# Side-chain edits in a minibinder against an Enterococcus LXG domain-containing protein

The target was an LXG domain-containing protein from Enterococcus, possibly a single domain of it, and the binder was a 66-residue minibinder.

Target sequence: MTLSKDLAKVISELKRINEVYDNTLFTTSSLEEVDENSANLESELNRLPETLNKLEKHTTKDAEELVALFMEVYADLTYILDNVSETKEFLVSSFSNMEDVYKEETGKSF

Starting binder sequence: MSASSESISEAAIERMKVAKRILYDDDDDDDDDDEDGVRLLLIAFHYIAGFLQQLVEVRRRRRRRR

This is the structural model for those sequences.
Amino acid sequence: MTLSKDLAKVISELKRINEVYDNTLFTTSSLEEVDENSANLESELNRLPETLNKLEKHTTKDAEELVALFMEVYADLTYILDNVSETKEFLVSSFSNMEDVYKEETGKSF
Amino acid sequence: MSASSESISEAAIERMKVAKRILYDDDDDDDDDDEDGVRLLLIAFHYIAGFLQQLVEVRRRRRRRR
């Protein structure tokens, strides 16, 4: 399963589960942001090899073109890191809600 | 048995503990390459979803009894 399909499937499951809990596990807007971030992440992970290949095949002596290619790789990497960080923050911010629901449903803590 | 019919499996609980560790681990804040960070995040997503799927089923069984 590609990363894109895997991420989409998991996020779809989280949306369905959130509806079961009356949208108390995750805010609806945060789920939509995560969905968008996962699509962005998948897109950039697919593009990174292409951008690196351009840099590898670069044969010109034009320093400005070489710098532009390097800046493109740097931008791709930075965007990937930002999306990972934002998604991680979403899961961290939601973790206590999941713990509360577990305690409510089972009487137990983990 | 009775524990497995109305409770979340021990494996799912252990995976949630792993997911929490992945999410709250703040060491090496810039040392991981992007691929490792993405893979860990995906693992945490799957563990959380699997846990929550079992939790939904526990909720359905408890509400159905009443």
């Amino acid at each position: 399963m590609t990363l894109s399909k895997d991420l989409a499937k998991v996020i779809s499951e989280l949306k369905r589960i959130n509806e079961v809990y009356d949208n108390t596990l995750f805010t609806t807007s945060s789920l939509e942001e995560v969905d968008e971030n996962s699509a962005n992440l998948e897109s950039e992970l697919n593009r990174l090899p292409e951008t690196l290949n351009k840099l590898e095949k670069h044969t010109t002596k034009d320093a400005e073109e070489l710098v532009a290619l390097f800046m493109e790789v740097y931008a791709d990497l930075t965007y990937i890191l930002d999306n990972v960080s934002e998604t991680k923050e979403f899961l961290v911010s939601s973790f206590s809600n999941m713990e509360d629901v577990y305690k409510e449903e089972t009487g137990k803590s983990f | 048995m009775s524990a497995s019919s109305e409770s979340i499996s021990e494996a799912a609980i252990e995976r949630m503990k792993v997911a929490k560790r992945i999410l709250y681990d703040d060491d090496d804040d810039d040392d991981d390459d992007d691929e490792d960070g993405v893979r860990l995040l995906l693992i945490a997503f799957h563990y959380i979803a699997g846990f929550l799927q079992q939790l939904v089923e526990v909720r359905r069984r408890r509400r159905r009894r009443r």

The target's site was mostly helical. It included hydrophobic residues such as Val10, Ile17, Leu91, Phe95 and Tyr102, together with the charged Glu99 and Glu105. The binder engaged it mainly through two helices. All structures and binding changes were computed from modelled interfaces, not measured.

Each variant was made from, and compared with, the current lead, initially the starting binder. Edits always refer to the binder.

## I13L/D34V/H46T

The predicted effect of I13L/D34V/H46T on binding was neutral. Binder Leu13 settled against target Tyr102 and Phe110, and Val34 against target Leu77, Ile80 and Leu81, where the old side chains had made only marginal contact. However, Thr46 only grazed target Val10, on which histidine had rested, and binder Leu41, Leu55 and Arg59 lost contacts. Gains and losses may have cancelled, and the lead was unchanged.

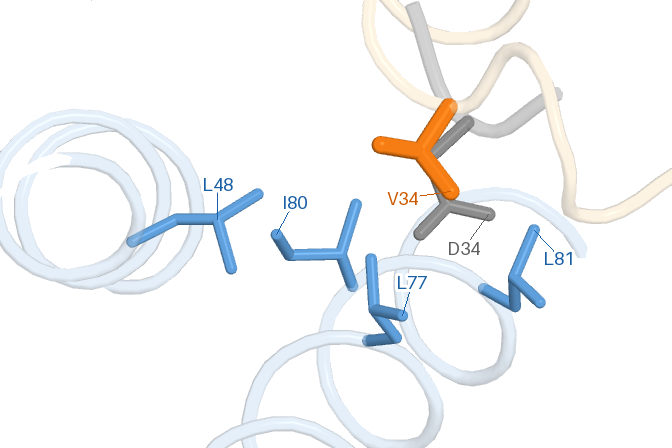
D34V near target Leu77, Ile80 and Leu81, with the old side chain in gray, the new one in orange and target residues in blue. These views use one predicted model apiece and draw its polar contacts as dashes; only those that persist from model to model count as bonds in the text.

## Y24L/G37Q/H46S

With Y24L/G37Q/H46S, the binder was expected to bind about as tightly. Leu24, in the first helix, kept tyrosine's contact with target Val92 but not with Phe95. In the second helix, Gln37 merely brushed target Leu81, Val84 and Lys88, and Ser46 largely withdrew from target Val10. These changes appeared tolerable together but were not kept.

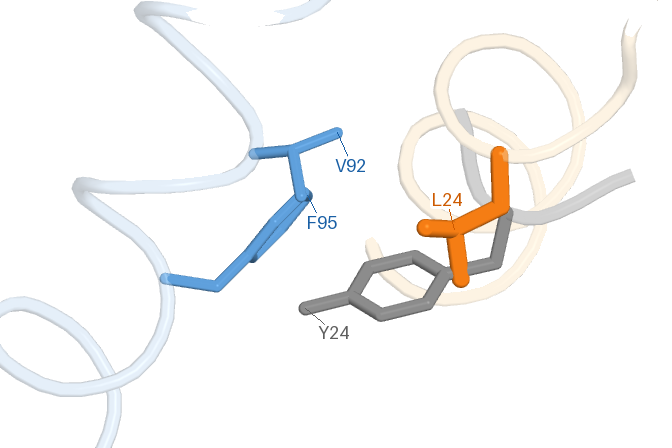
Y24L beside target Val92 and Phe95.

## D34V

Adding D34V alone was predicted to make binding tighter. Aspartate, in the second helix, had hardly reached target Leu81, whereas valine packed against both Ile80 and Leu81. A small hydrocarbon probably suited this nonpolar patch better than a carboxylate, which is costly to remove from water. This variant became the current lead.

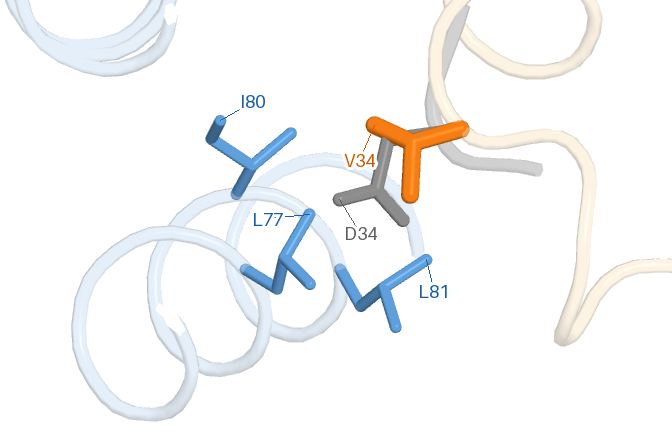
D34V beside target Leu77, Ile80 and Leu81.

## E6Y/Y24I/H46D

After E6Y/Y24I/H46D, predicted affinity decreased. Binder loop position 6 had no stable contact before or after. Ile24 retained target Val92 but lost Phe95, while Asp46 gave up histidine's hydrogen bond to target Asp6 and most of its contact with Val10. A carboxylate near Asp6 may have been repelled, although no edit was isolated. The variant was discarded.

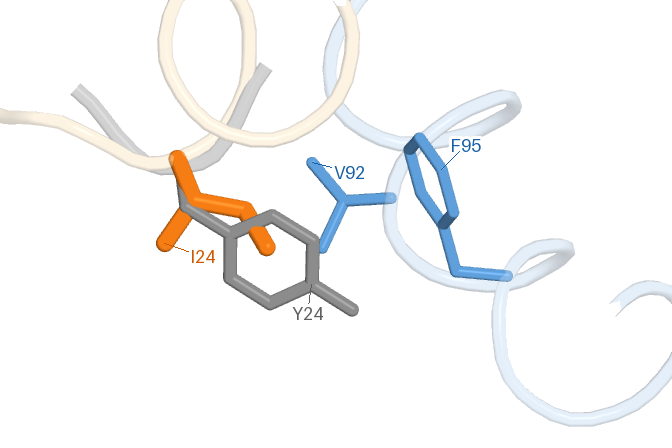
Y24I beside target Val92 and Phe95.

## R62E

R62E yielded a binder predicted to grip the target far less firmly. Arg62, late in the second helix, had lain against target Glu105 and hydrogen-bonded to its backbone. Glutamate made no lasting contact, and binder Arg59 also stopped packing against Glu105. The charge reversal probably both removed an anchor and introduced repulsion at this acidic edge. Arg62 was retained.

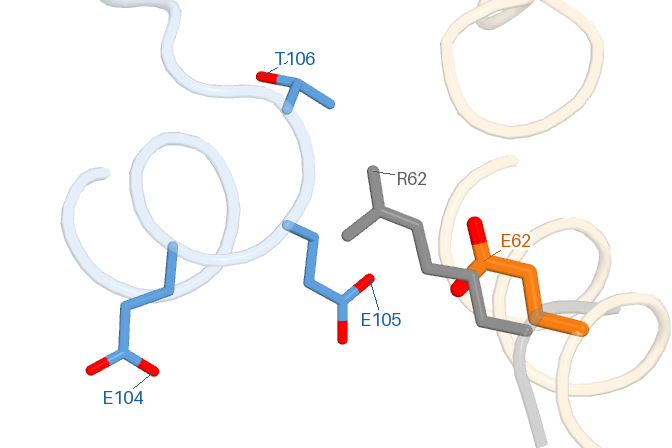
R62E near target Glu104, Glu105 and Thr106.

## R39E

The R39E variant was expected to bind about as well as the current lead. Neither side chain held a consistent target contact from this second-helix position, which probably explains why the same charge reversal mattered so little here. The edit was not adopted.

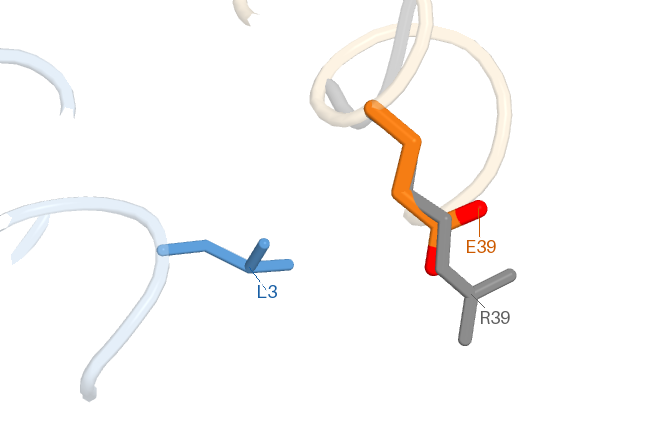
R39E near target Leu3.

## M1S/S2P/D36G

The computed effect of M1S/S2P/D36G on binding was favorable. None of these positions, two at the binder's N terminus and one in its second helix, touched the target steadily before or after, so contacts did not explain the gain. An indirect effect on binder shape or charge was possible. All three edits were carried forward.

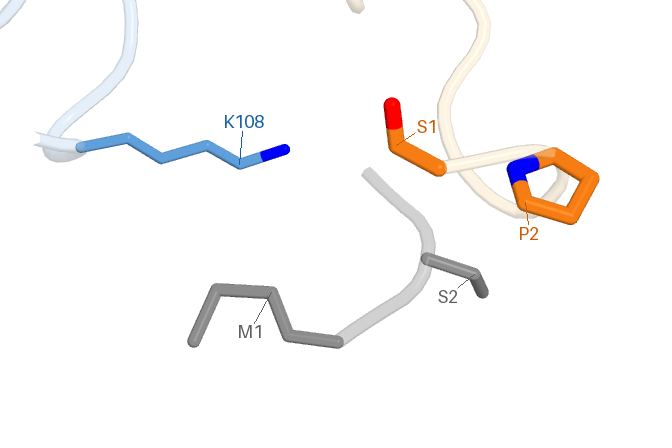
M1S and S2P near target Lys108, with the old binder laid onto the new pose.

## V56M

With V56M, the binder was expected to bind less tightly. Methionine kept valine's contacts with target Ile17 and Val20 and also reached Tyr21, but the salt bridge from binder Arg59 to target Glu105 disappeared. The longer side chain may have disturbed this neighbor one helical turn away, at a cost exceeding the added packing. Val56 stayed.

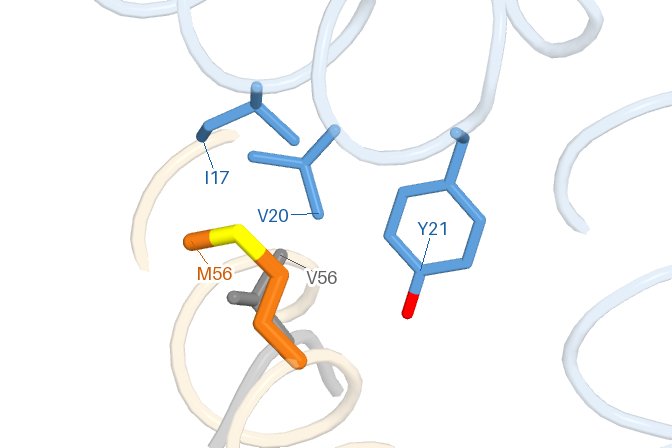
V56M beside target Ile17, Val20 and Tyr21.

## Y24R

Adding Y24R was predicted to make little difference to binding. Arginine still lay against target Val92, presumably through its aliphatic stem, but lost Phe95. Elsewhere, binder Phe45 and Leu55 gained contacts with target Ile11 and Tyr21, respectively, while binder Leu41 left target Lys88. The aromatic ring at position 24 seemed dispensable, though the lead kept it.

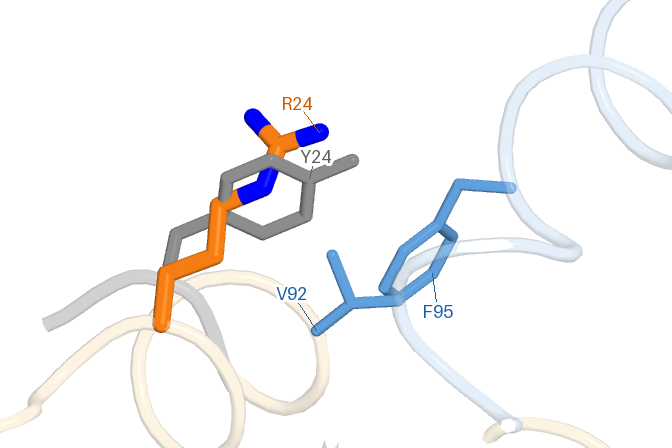
Y24R beside target Val92 and Phe95.

## I13L/M16Y/G37Q

After I13L/M16Y/G37Q, predicted affinity increased. In the first helix, Leu13 packed against target Tyr102 and Phe110, where isoleucine had only skimmed Tyr102. Tyr16 kept methionine's contacts with target Phe95 and Phe110 and exchanged Met98 for Glu99, to which it hydrogen-bonded. Gln37 just reached target Leu81. Tyrosine plausibly suited this mixed aromatic and acidic surface, but credit belonged to the set, which became the current lead.

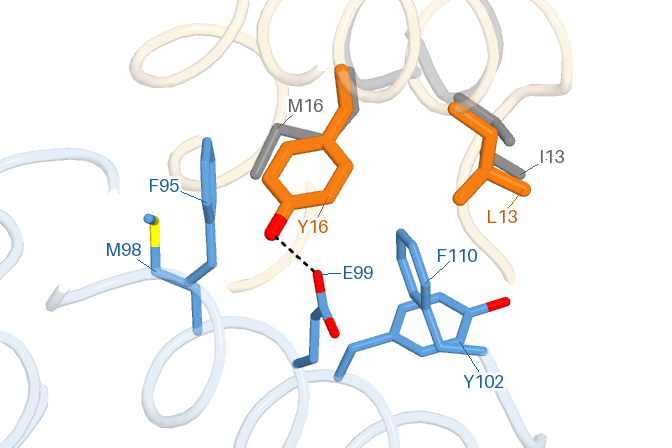
M16Y and I13L beside target Phe95, Met98, Glu99, Tyr102 and Phe110.

## I48M/L55V/V58K

I48M/L55V/V58K gave a binder predicted to hold the target much more weakly. Previously, Ile48 had rested on target Leu91, Phe95 and Met98, and Val58 on target Glu105. Leu55 had contacted target Val101 and Tyr102 and made a backbone hydrogen bond to Tyr21. The variant could not be placed reliably on the target, so its contacts were unknown. Reshaping the second helix's hydrophobic face may have spoiled the fit, and the edits were dropped.

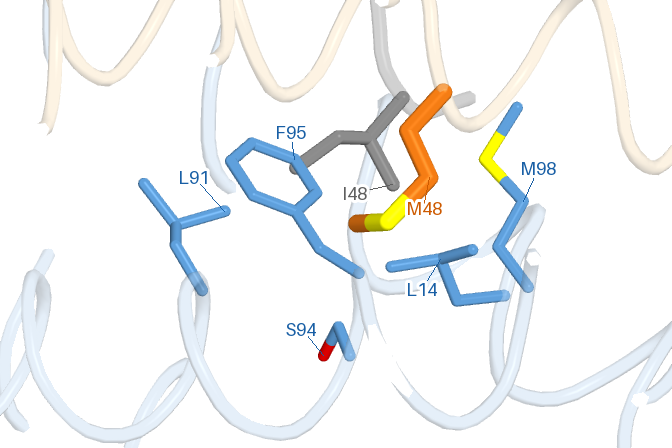
I48M near target Leu14, Leu91, Phe95 and Met98.

## Y24V/A49S/R59L

The Y24V/A49S/R59L variant was expected to bind less tightly than the current lead. Val24 preserved contact with target Val92 and Phe95, and position 49 remained marginal. Leu59 touched target Ile17 and Glu105 but lost arginine's contact with Tyr21 and its salt bridge to Glu105. Contacts of binder Leu41 and Leu42 also shifted. The missing charge pair was a plausible but unisolated cause, and the lead stood.

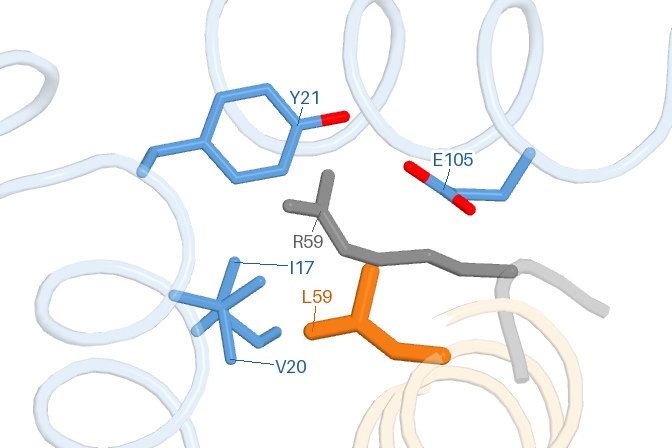
R59L near target Ile17, Val20, Tyr21 and Glu105.

## Y16M/V34D/Q37D

The predicted effect of Y16M/V34D/Q37D on binding was strongly unfavorable. Met16 regained target Met98 but lost the hydrogen bond to Glu99, and binder Leu13 left target Phe110. Asp34 lay against target Leu77, Ile80 and Leu81, and Asp37, like glutamine, grazed Leu81. Placing carboxylates at this nonpolar patch was probably costly despite the contact, consistent with D34V alone. None of the edits was kept.

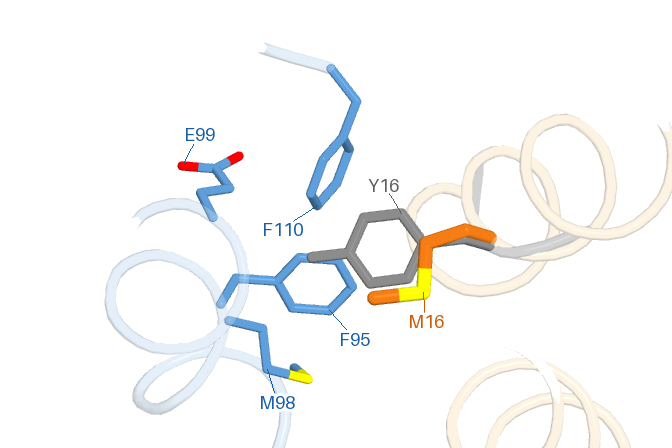
Y16M beside target Phe95, Met98, Glu99 and Phe110.

## E6I

With E6I, the binder was expected to bind about as tightly. Glutamate had brushed target Lys108, and isoleucine brushed Thr106 instead. This loop position was probably too peripheral for a hydrophobic side chain to bury much surface. Glu6 remained in the lead.

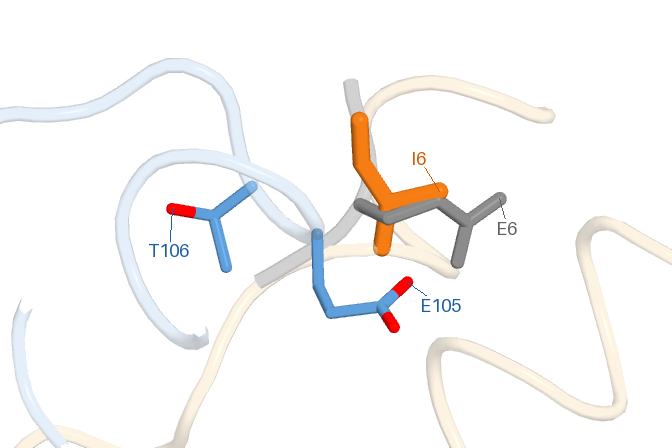
E6I near target Glu105 and Thr106.

## F45M/H46T

Adding F45M/H46T was predicted to tighten binding. Phe45, midway along the second helix, had contacted target Val10, Ile11, Leu14, Thr87 and Leu91, of which methionine kept only Val10 and Leu91. Thr46 had less contact with Val10 than histidine. Binder Leu41 and Ile48 also lost packing, while Gln53 gained a hydrogen bond to target Arg16. Packing alone did not explain the result, although slimmer side chains may have let the helix seat more comfortably. The pair became the current lead.

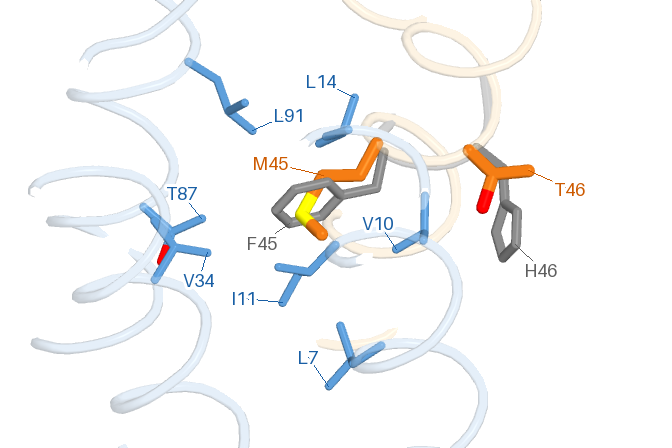
F45M and H46T near target Val10, Ile11, Leu14, Thr87 and Leu91.

## I8V/Q53D

After I8V/Q53D, predicted affinity stayed about level. Val8, in the binder's N-terminal loop, rested on target Tyr102 as isoleucine had. Asp53 replaced glutamine's hydrogen bond to target Arg16 with a salt bridge, but also sat close to target Glu13. Attraction and repulsion may have offset each other, and the edits were not adopted.

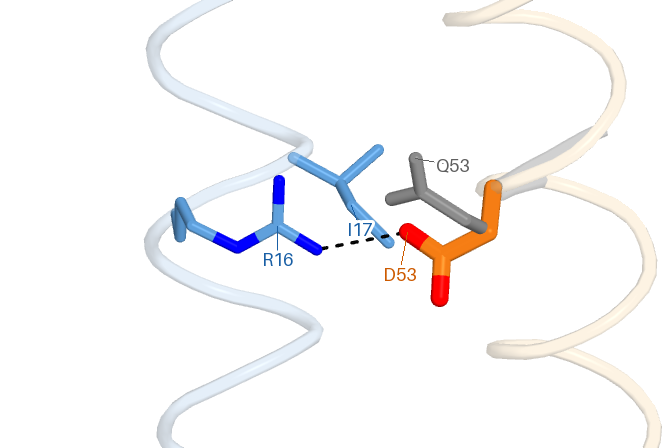
Q53D beside target Arg16 and Ile17.

## S4A/Y47N

S4A/Y47N yielded a binder predicted to grip about as firmly as the current lead. Neither loop position 4 nor helical position 47 engaged the target consistently in either form, which probably accounted for the tolerance. Binder Tyr16 gained contact with target Met98 and a hydrogen bond to the Phe95 backbone, without evident benefit. The lead was unchanged.

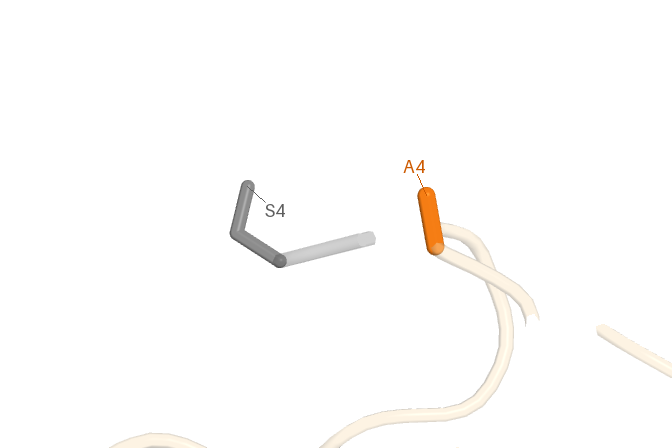
S4A with the old binder laid onto the new pose and no target residue close enough to be drawn.

## Y16L

The Y16L variant was expected to bind less tightly than the current lead. Leucine still touched target Phe95 and Phe110 but lost both the packing and the hydrogen bond with Glu99. Binder Leu13 and Ile48 also slipped from target Phe110 and Phe95, respectively. This isolated edit suggested that tyrosine's ring and hydroxyl supplied something a purely aliphatic residue could not. Tyr16 was retained.

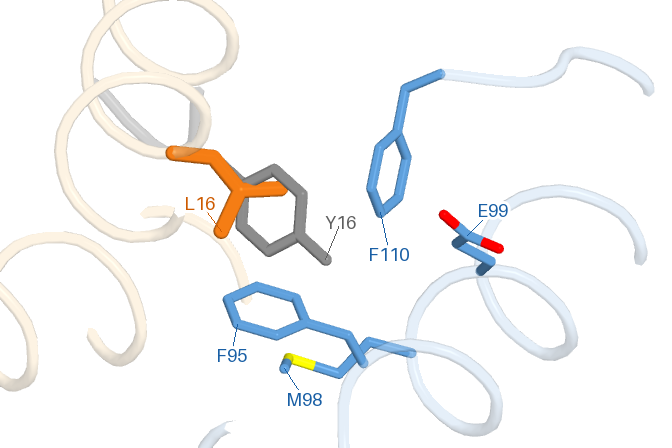
Y16L beside target Phe95, Met98, Glu99 and Phe110.

## Y24L

The computed effect of Y24L alone on binding was neutral. Leucine reproduced tyrosine's contacts with target Val92 and Phe95, although binder Ile48 lost Phe95. As with Y24R, the position appeared to need no aromatic ring, and the edit was not carried forward.

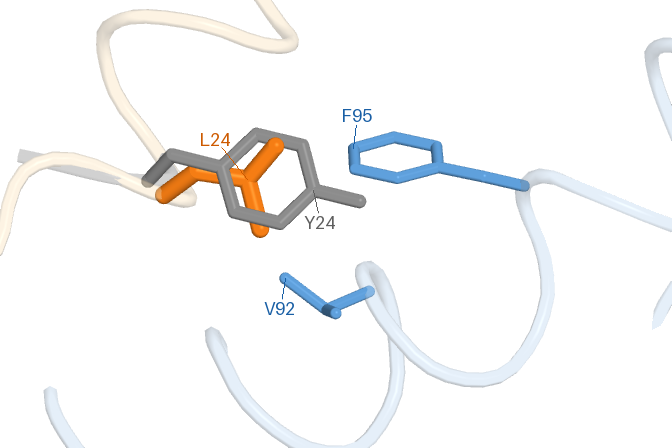
Y24L beside target Val92 and Phe95.

## Final design

The best design carried M1S/S2P/I13L/M16Y/D34V/D36G/G37Q/F45M/H46T. It was predicted to bind far more tightly than the starting binder, with a confidently modelled interface.

Final binder sequence: SPASSESISEAALERYKVAKRILYDDDDDDDDDVEGQVRLLLIAMTYIAGFLQQLVEVRRRRRRRR

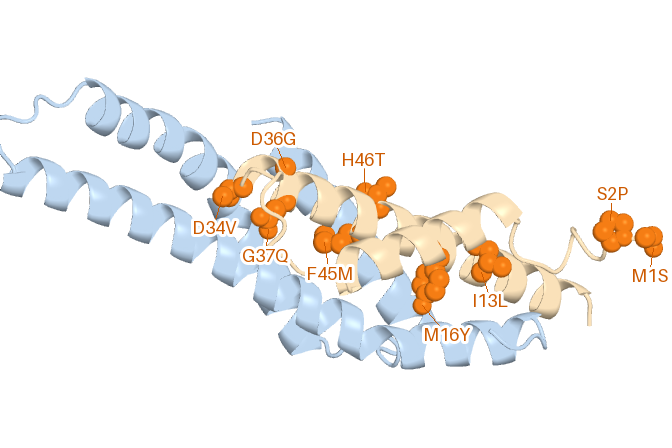
The whole final complex, with the target in pale blue, the binder in pale orange and side chains that differ from the start as orange spheres.

## What the predictions favor

The predictions favored a hydrophobic face along the binder's second helix. Val34 covered target Leu77, Ile80 and Leu81, and was better suited there than aspartate. Val38, Leu41, Leu42, Met45, Ile48, Phe51, Leu52, Leu55 and Val56 continued the face, though most were never varied alone. Met45 with Thr46 was preferred to the bulkier original pair, and valine to methionine at position 56, so more contact was not always an advantage.

On the first helix, the predictions favored Tyr16, which combined packing against target Phe95 and Phe110 with a hydrogen bond to Glu99. Binder Leu13, Lys20 and Leu23 made supporting contacts. Near target Glu104 and Glu105, they favored positive charge, clearly at binder Arg62 and more tentatively at Arg59.

Binder positions 4, 6, 24, 39 and 47 each tolerated at least one substitution. The changes to avoid, on these predictions, were acidic residues at binder positions 34 and 62 (and possibly 46), a purely aliphatic residue at 16, a longer side chain at 56, and the combined replacement of Ile48, Leu55 and Val58.